Substitutions in a nanobody against a Bacillota RNA-binding protein

The starting design is a 124-residue nanobody modelled against a largely acidic surface of an RNA-binding protein from Bacillota. All structures and binding changes described here come from a computational model that evaluates predicted interfaces, and none is measured.

Target sequence: MNMREQIEKYIKENQLNVSDESIWSFDESIEEELLYLISHGIKTATSSLYKFYEMENEDLPKVGNLSIITNSKDEYQFLIETIRVEIVQFKEVSSEHAYKEGEGNRTLEYWKKVHIDFFNNELKEIDEALKDDDLVVLEEFKVLVGVKI

Starting nanobody: QVQLVESGGGLVQPGGSLRLSCAASGFTFSNYAMGWFRQDPGKEREFVAALNRGGSTAAYADSVKGRFTISRDNAKNTLYLQMNNPKPEDTAVYYCARGKRRSNIRNLERAAYWGQGTQVTVSS

The predicted pose of the binder on its target:
Amino acid sequence: MNMREQIEKYIKENQLNVSDESIWSFDESIEEELLYLISHGIKTATSSLYKFYEMENEDLPKVGNLSIITNSKDEYQFLIETIRVEIVQFKEVSSEHAYKEGEGNRTLEYWKKVHIDFFNNELKEIDEALKDDDLVVLEEFKVLVGVKI
Amino acid sequence: QVQLVESGGGLVQPGGSLRLSCAASGFTFSNYAMGWFRQDPGKEREFVAALNRGGSTAAYADSVKGRFTISRDNAKNTLYLQMNNPKPEDTAVYYCARGKRRSNIRNLERAAYWGQGTQVTVSS
Repeated sequence: MNMREQIEKYIKENQLNVSDESIWSFDESIEEELLYLISHGIKTATSSLYKFYEMENEDLPKVGNLSIITNSKDEYQFLIETIRVEIVQFKEVSSEHAYKEGEGNRTLEYWKKVHIDFFNNELKEIDEALKDDDLVVLEEFKVLVGVKI
Repeated sequence: QVQLVESGGGLVQPGGSLRLSCAASGFTFSNYAMGWFRQDPGKEREFVAALNRGGSTAAYADSVKGRFTISRDNAKNTLYLQMNNPKPEDTAVYYCARGKRRSNIRNLERAAYWGQGTQVTVSS
């Protein structure tokens, strides 16, 4: 049974609903690392810029939201449930959150270096740069289907 | 800045062919689903075709299935629409569209970014 079939079976058996807007993927250049980290239980959190939720008229994540993560080929990788949401200024992101994102040595210093580069690249689309007080949406999740050993 | 620039429009005879191009810049092209829409003056924009970010999955409006083919070249940051056997009803301004962050081919009608369009006129 492939991952799509496992996820669809889980959704059906538990009478759950996952909308098309809740099916998403990471940027192709970084997805291999991030999918690996999730599959091994190392990555249990993610972050995004609050500004783009407003600009693209997207709903903020809420506790209890279900999402399907795919790779860049639209192949299902995980079914996840959002278990915590915080909106903080970039400068307020904690070492605890950085540890849960699981990247590099799992330190806040490493997380900031990577996310300054990542967020600045996104903000170039609107001719802006990251400010320390820009709002970041912090999302913690648990994997319902797709964890591998 | 996100930029989408359509080209390749023009006059075509029924039963002929035309290829539209959309040159993309200002973002990582391979991370986004892309699509084509069209619009007659005074009417709502109409979905034509969508393609996932890897180019392996396409969706088409019923009115163009079997005649139009959407494709992309991620190395060239370019989206294409091959228009075979066009009909007078296909006359419209054609727009290239990029999805929202994390969008998929099923919700491109709410795309965040659009080109300026290229006119296609199919003679009657």

Residues are numbered sequentially along each chain, not by an antibody scheme. The nanobody's third binding loop, CDR3, supplies most of the contacts. Its R98 forms salt bridges with target E56 and E125, while R101 pairs with target E122 and E125 and lies against target F52. In the same loop, K100 and A112 touch target E56, R102 rests on target W24, R106 meets target D20, and R110 pairs with target E21.

From CDR2, R53 hydrogen-bonds to target S25 and the backbone of target F26. In CDR1, F27 touches target E125 and N31 touches target D27, while framework Q1 hydrogen-bonds to target D127. Each trial is made from, and compared with, the best design so far, called the parent sequence.

Trial 1. N31H and R102F replace the nanobody residues that lie against target D27 and W24, respectively. Together they are predicted to diminish binding sharply. The variant has no reliable pose, so its contacts cannot explain the loss, and neither substitution can be singled out.

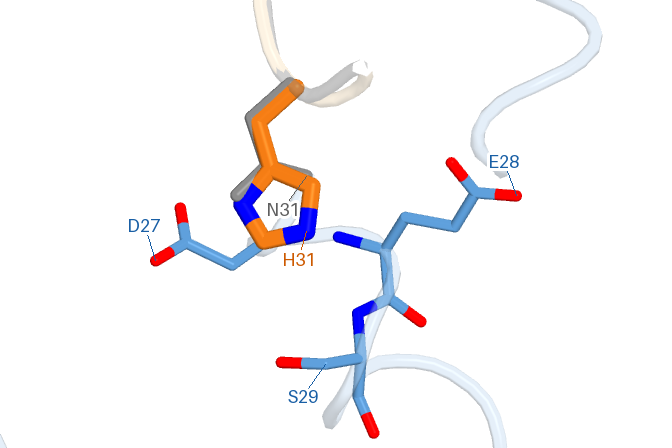
N31H near target D27, E28 and S29, with the variant laid onto the parent's pose, the old side chain gray, the new one orange and target residues blue. These views use one predicted model apiece and draw its polar contacts as dashes; some don't hold up in repeat predictions, and the text doesn't count them.

Trial 2. S30M changes a CDR1 serine that only grazes target E28, and R102K changes the arginine on target W24. The pair is expected to reduce affinity, and the model cannot place the variant with confidence. Lysine keeps the positive charge, so the cost may come from losing arginine's flat guanidinium group, which stacks well on aromatic rings, or from adding the bulkier methionine.

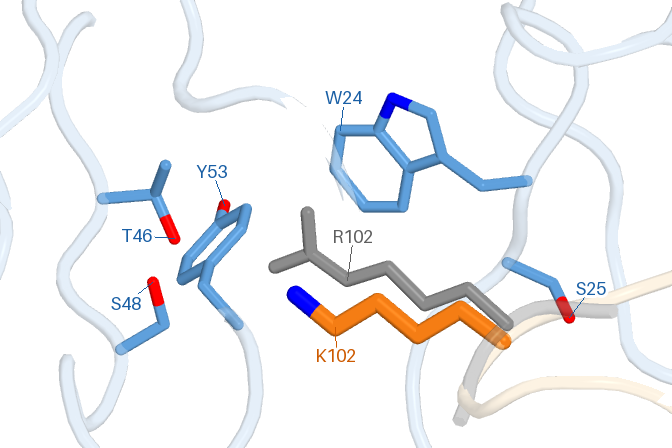
R102K beside target W24, S25, T46, S48 and Y53.

Trial 3. K100R exchanges a CDR3 lysine that rests against target E56 and hydrogen-bonds to its backbone. Predicted binding is essentially unchanged, and the parent sequence stays. Arginine makes the same contacts, which suggests that either long, positive side chain can do this job.

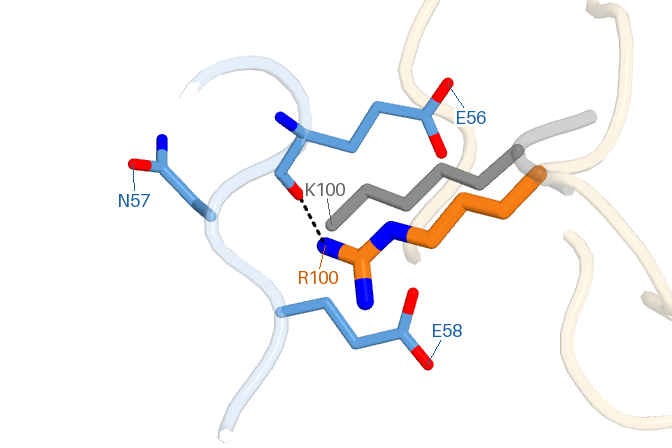
K100R alongside target E56, N57 and E58.

Trial 4. R53H alters the arginine that meets target S25, F26 and S72, while R101L alters the one that engages target F52, E56, E122 and E125. This combination is expected to reduce affinity greatly. No dependable pose emerges. Both replacements are shorter and give up most or all of a positive charge, so lost hydrogen bonds and salt bridges are a plausible cause, though the two effects cannot be separated.

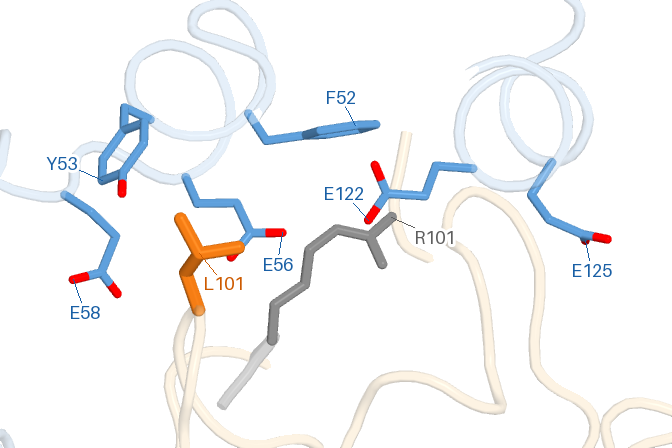
R101L among target F52, E56, E122 and E125.

Trial 5. Y113R replaces a tyrosine at the end of CDR3 that just brushes target E56. The substitution is predicted to diminish binding. The arginine finds no lasting partner, although nanobody N107 now touches target E21. A positive charge near an acidic surface apparently does little without a partner, and the tyrosine ring may have helped support the loop.

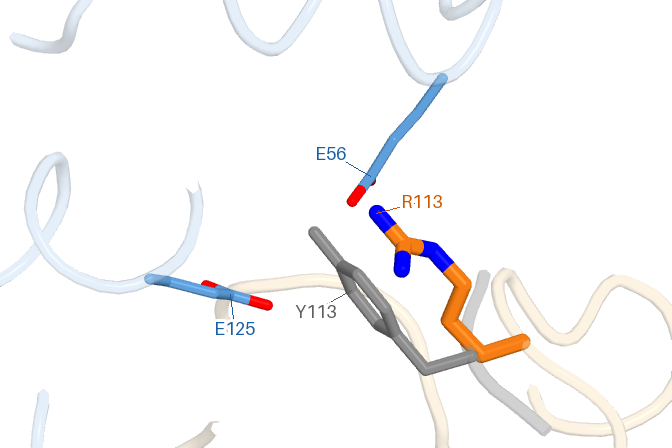
Y113R with target E56 and E125.

Trial 6. K100R, at the lysine on target E56, is combined with R106K, at an arginine that touches target D20 and sits close to the like charge of target R4. The pair is predicted to boost binding, and both substitutions enter the parent sequence. Nanobody R100 keeps its contacts with target E56 and adds a hydrogen bond to the backbone of target N57. Nanobody K106 remains by target D20 and R4 and gains a hydrogen bond to target Y76. Elsewhere, nanobody Y113 hydrogen-bonds to target E56, and the backbones of nanobody Q1 and target E125 bond to each other. Since K100R alone made little difference, the gain probably comes from R106K or from the two acting together. Lysine's smaller tip may fit more easily beside the target's arginine.

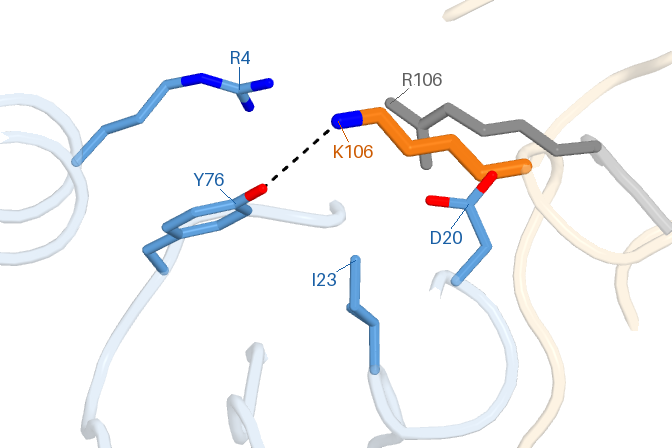
R106K among target R4, D20, I23 and Y76.

Trial 7. R98L puts leucine in place of the CDR3 arginine that forms salt bridges with target E56 and E125. On its own, it is expected to reduce affinity severely, and the pose becomes uncertain. Leucine can pair with neither carboxylate, so the arginine's link between these two helical glutamates is likely an anchor of the interface.

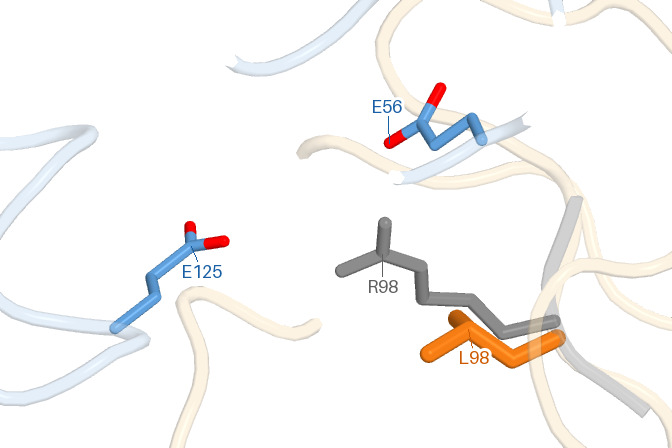
R98L next to target E56 and E125.

Trial 8. S103G removes the side chain of a CDR3 serine that has no consistent contact with the target. The change is expected to enhance affinity and is carried forward. Glycine itself only skims target I23, but nanobody R100 gains a salt bridge with target E58 while giving up its packing and backbone hydrogen bond at target E56. The backbone bond between nanobody Q1 and target E125 also goes. Glycine allows backbone angles that other residues disfavor, so it may help by letting the loop settle differently.

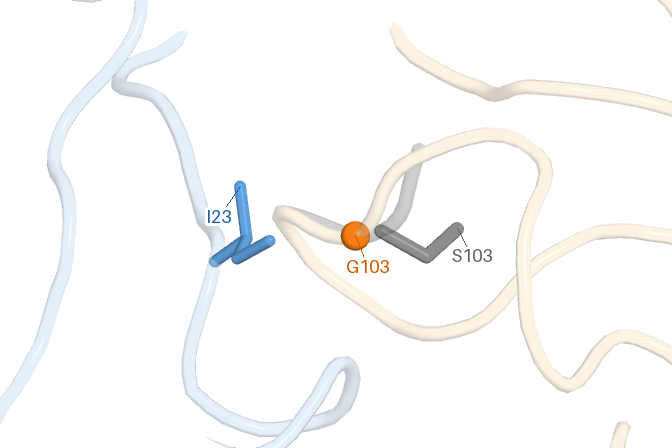
S103G beside target I23.

Trial 9. R53W replaces the arginine at target S25, F26 and S72, and R102G replaces the one that lies on target W24 and, in this parent sequence, bonds backbone to backbone with target S25. The two are predicted to diminish binding steeply, leaving no trustworthy pose. Tryptophan cannot reproduce arginine's array of hydrogen-bond donors, and glycine has no side chain to lay on a ring. Either could account for the loss.

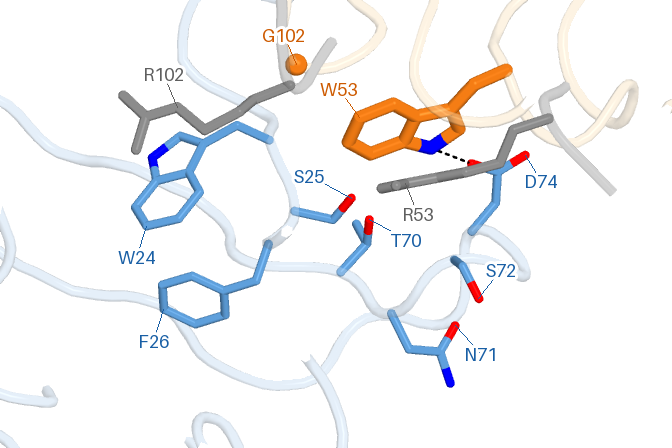
R53W and R102G with target W24, S25, F26, S72 and D74.

Trial 10. G103E places glutamate at the glycine that lightly touches target I23. It is expected to reduce affinity by a wide margin. The glutamate makes no stable target contact. Nanobody R100 leaves target E58 and returns to target E56, nanobody R101 gains a backbone hydrogen bond to that same residue, and nanobody N104 comes off target I23. Both serine and glutamate fare worse than glycine here, which suggests that a side chain hinders the preferred loop shape. A negative charge facing an acidic surface may add to the penalty.

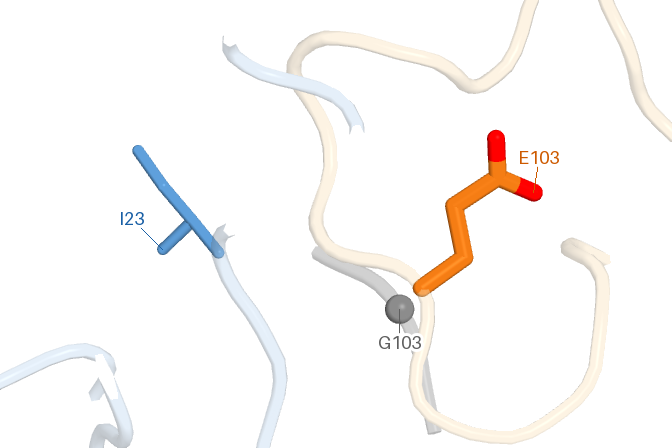
G103E next to target I23.

Trial 11. G26R changes a CDR1 glycine in glancing contact with target E125, and R102F changes the arginine at target W24 and S25. Together they are predicted to diminish binding greatly. Nanobody R26 forms a salt bridge with target D127, while F102 keeps the backbone bond to target S25 but does not rest on target W24. Nanobody V2 and F27 also lose target E125, and nanobody N31 loses target D27. The new salt bridge seems unable to repay the lost packing. R102F is shared with trial 1, which casts suspicion on it without isolating it.

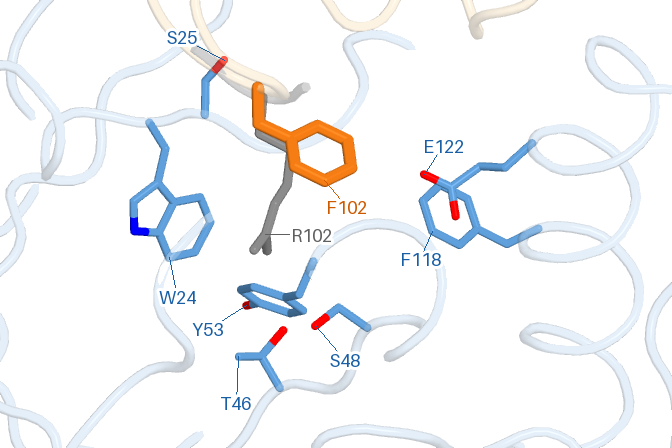
R102F near target W24, S25, Y53, F118 and E122.

Trial 12. R100Y replaces the arginine that touches target E21 and pairs with target E58, while N104R replaces the asparagine against target I23. This variant is expected to reduce affinity substantially. The pose shifts, with nanobody Y100 lying along target E56, N57 and E58, and nanobody R104 meeting target W24 and taking over the salt bridge to target E58. Nanobody Y32 and S56 gain hydrogen bonds to target E56 and D74, respectively, but nanobody V2, F27 and N31 again lose their packing. The new CDR3 contacts may come at the price of pulling CDR1 out of place.

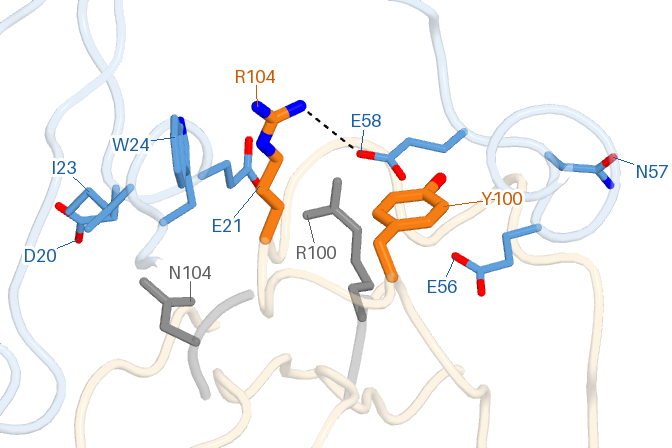
R100Y and N104R among target E21, I23, W24, E56, N57 and E58.

Trial 13. R101M swaps out the arginine that now lies against target F52 and E56 and forms salt bridges with target E56, E122 and E125. The swap is predicted to diminish binding drastically, and no pose can be assigned with confidence. Methionine is long and flexible but uncharged, so hydrophobic packing alone seems insufficient among these glutamates.

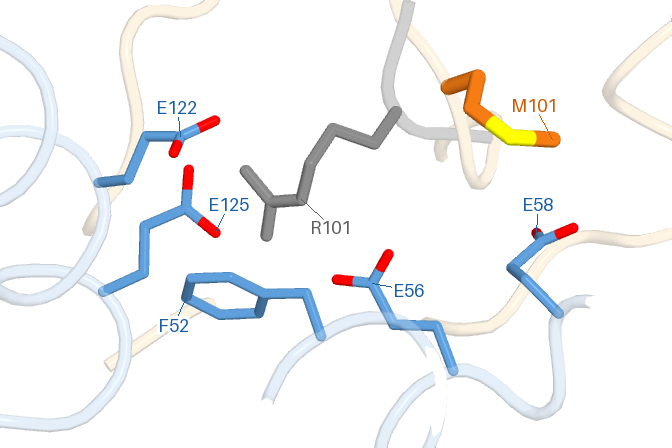
R101M, with the variant laid onto the parent's pose, near target F52, E56, E122 and E125.

Trial 14. R53A trims the arginine at target S25, F26 and S72, and Y113R replaces the tyrosine that now touches and hydrogen-bonds to target E56. The pair is expected to reduce affinity sharply. The model finds no convincing pose. Alanine cannot make arginine's side-chain hydrogen bonds, but Y113R was already unfavorable alone in an earlier parent sequence, so both may contribute.

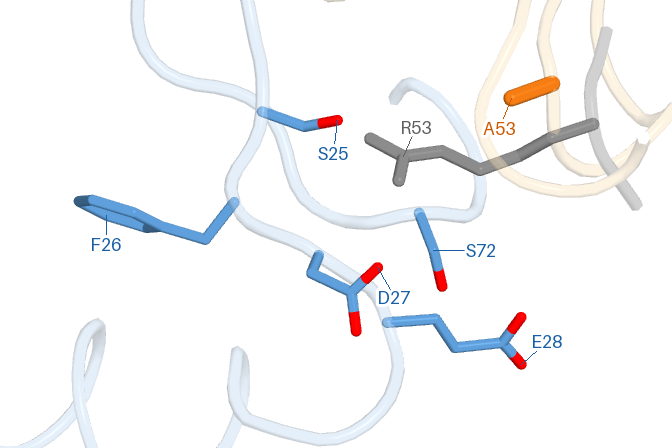
R53A beside target S25, F26, D27, E28 and S72.

Trial 15. R101I introduces a branched hydrophobic residue where arginine meets target F52, E56, E122 and E125. It is predicted to diminish binding heavily, again without a reliable pose. The result matches methionine alone and leucine in a pair, supporting the inference that this position depends on arginine's charge and reach.

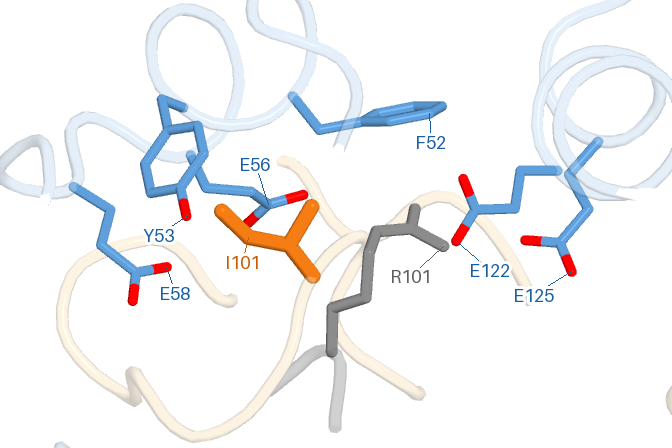
R101I among target F52, E56, E122 and E125.

Trial 16. G54R adds a long, positive side chain at a CDR2 glycine with no persistent target contact. The substitution is expected to reduce affinity greatly. The nanobody adopts a different pose, in which R54 pairs with target D74 and touches target D20 and I23 but also approaches the positive target R4. The original pose may lack room for arginine or depend on glycine's flexibility, and the new one brings like charges together.

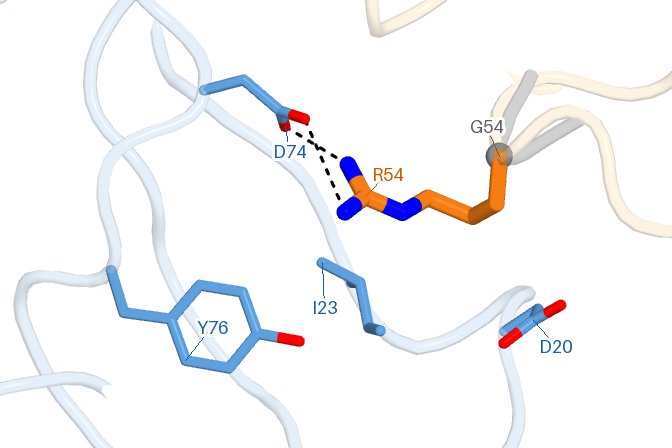
G54R, with the parent laid onto the new pose, near target D20, I23, D74 and Y76.

The best design is the parent sequence established in trial 8, carrying K100R, S103G and R106K. Together these substitutions are predicted to boost binding greatly over the start, though confidence in the modelled interface is only moderate.

Final nanobody: QVQLVESGGGLVQPGGSLRLSCAASGFTFSNYAMGWFRQDPGKEREFVAALNRGGSTAAYADSVKGRFTISRDNAKNTLYLQMNNPKPEDTAVYYCARGRRRGNIKNLERAAYWGQGTQVTVSS

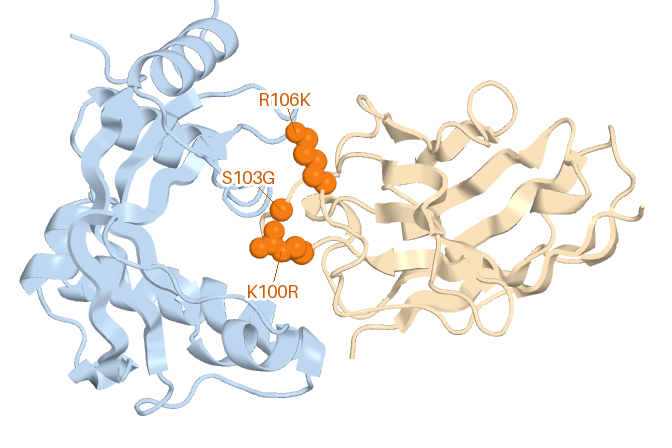
The whole final complex, with the target pale blue, the nanobody pale orange and the side chains that differ from the start as orange spheres.

Against this target, the predictions favor positive side chains placed where they can reach particular carboxylates. The clearest cases are nanobody R98, between target E56 and E125, and nanobody R101, against target F52 and paired with target E56, E122 and E125. Neither tolerates the hydrophobic replacements tried. Arginine also appears preferable at nanobody position 53, for hydrogen bonds to target S25 and F26, and at 102, for packing on target W24, although both were changed only in pairs.

Around these anchors, the favored nanobody has a flexible glycine at 103, arginine at 100 reaching target E58, lysine at 106 beside target D20, and tyrosine at 113 bonding to target E56. It also keeps the untested salt bridge from its R110 to target E21, along with the packing of its V2, F27 and N31. The predictions argue against glutamate at 103, arginine at 54 or 113, and any new salt bridge that comes with a displaced pose or lost CDR1 packing.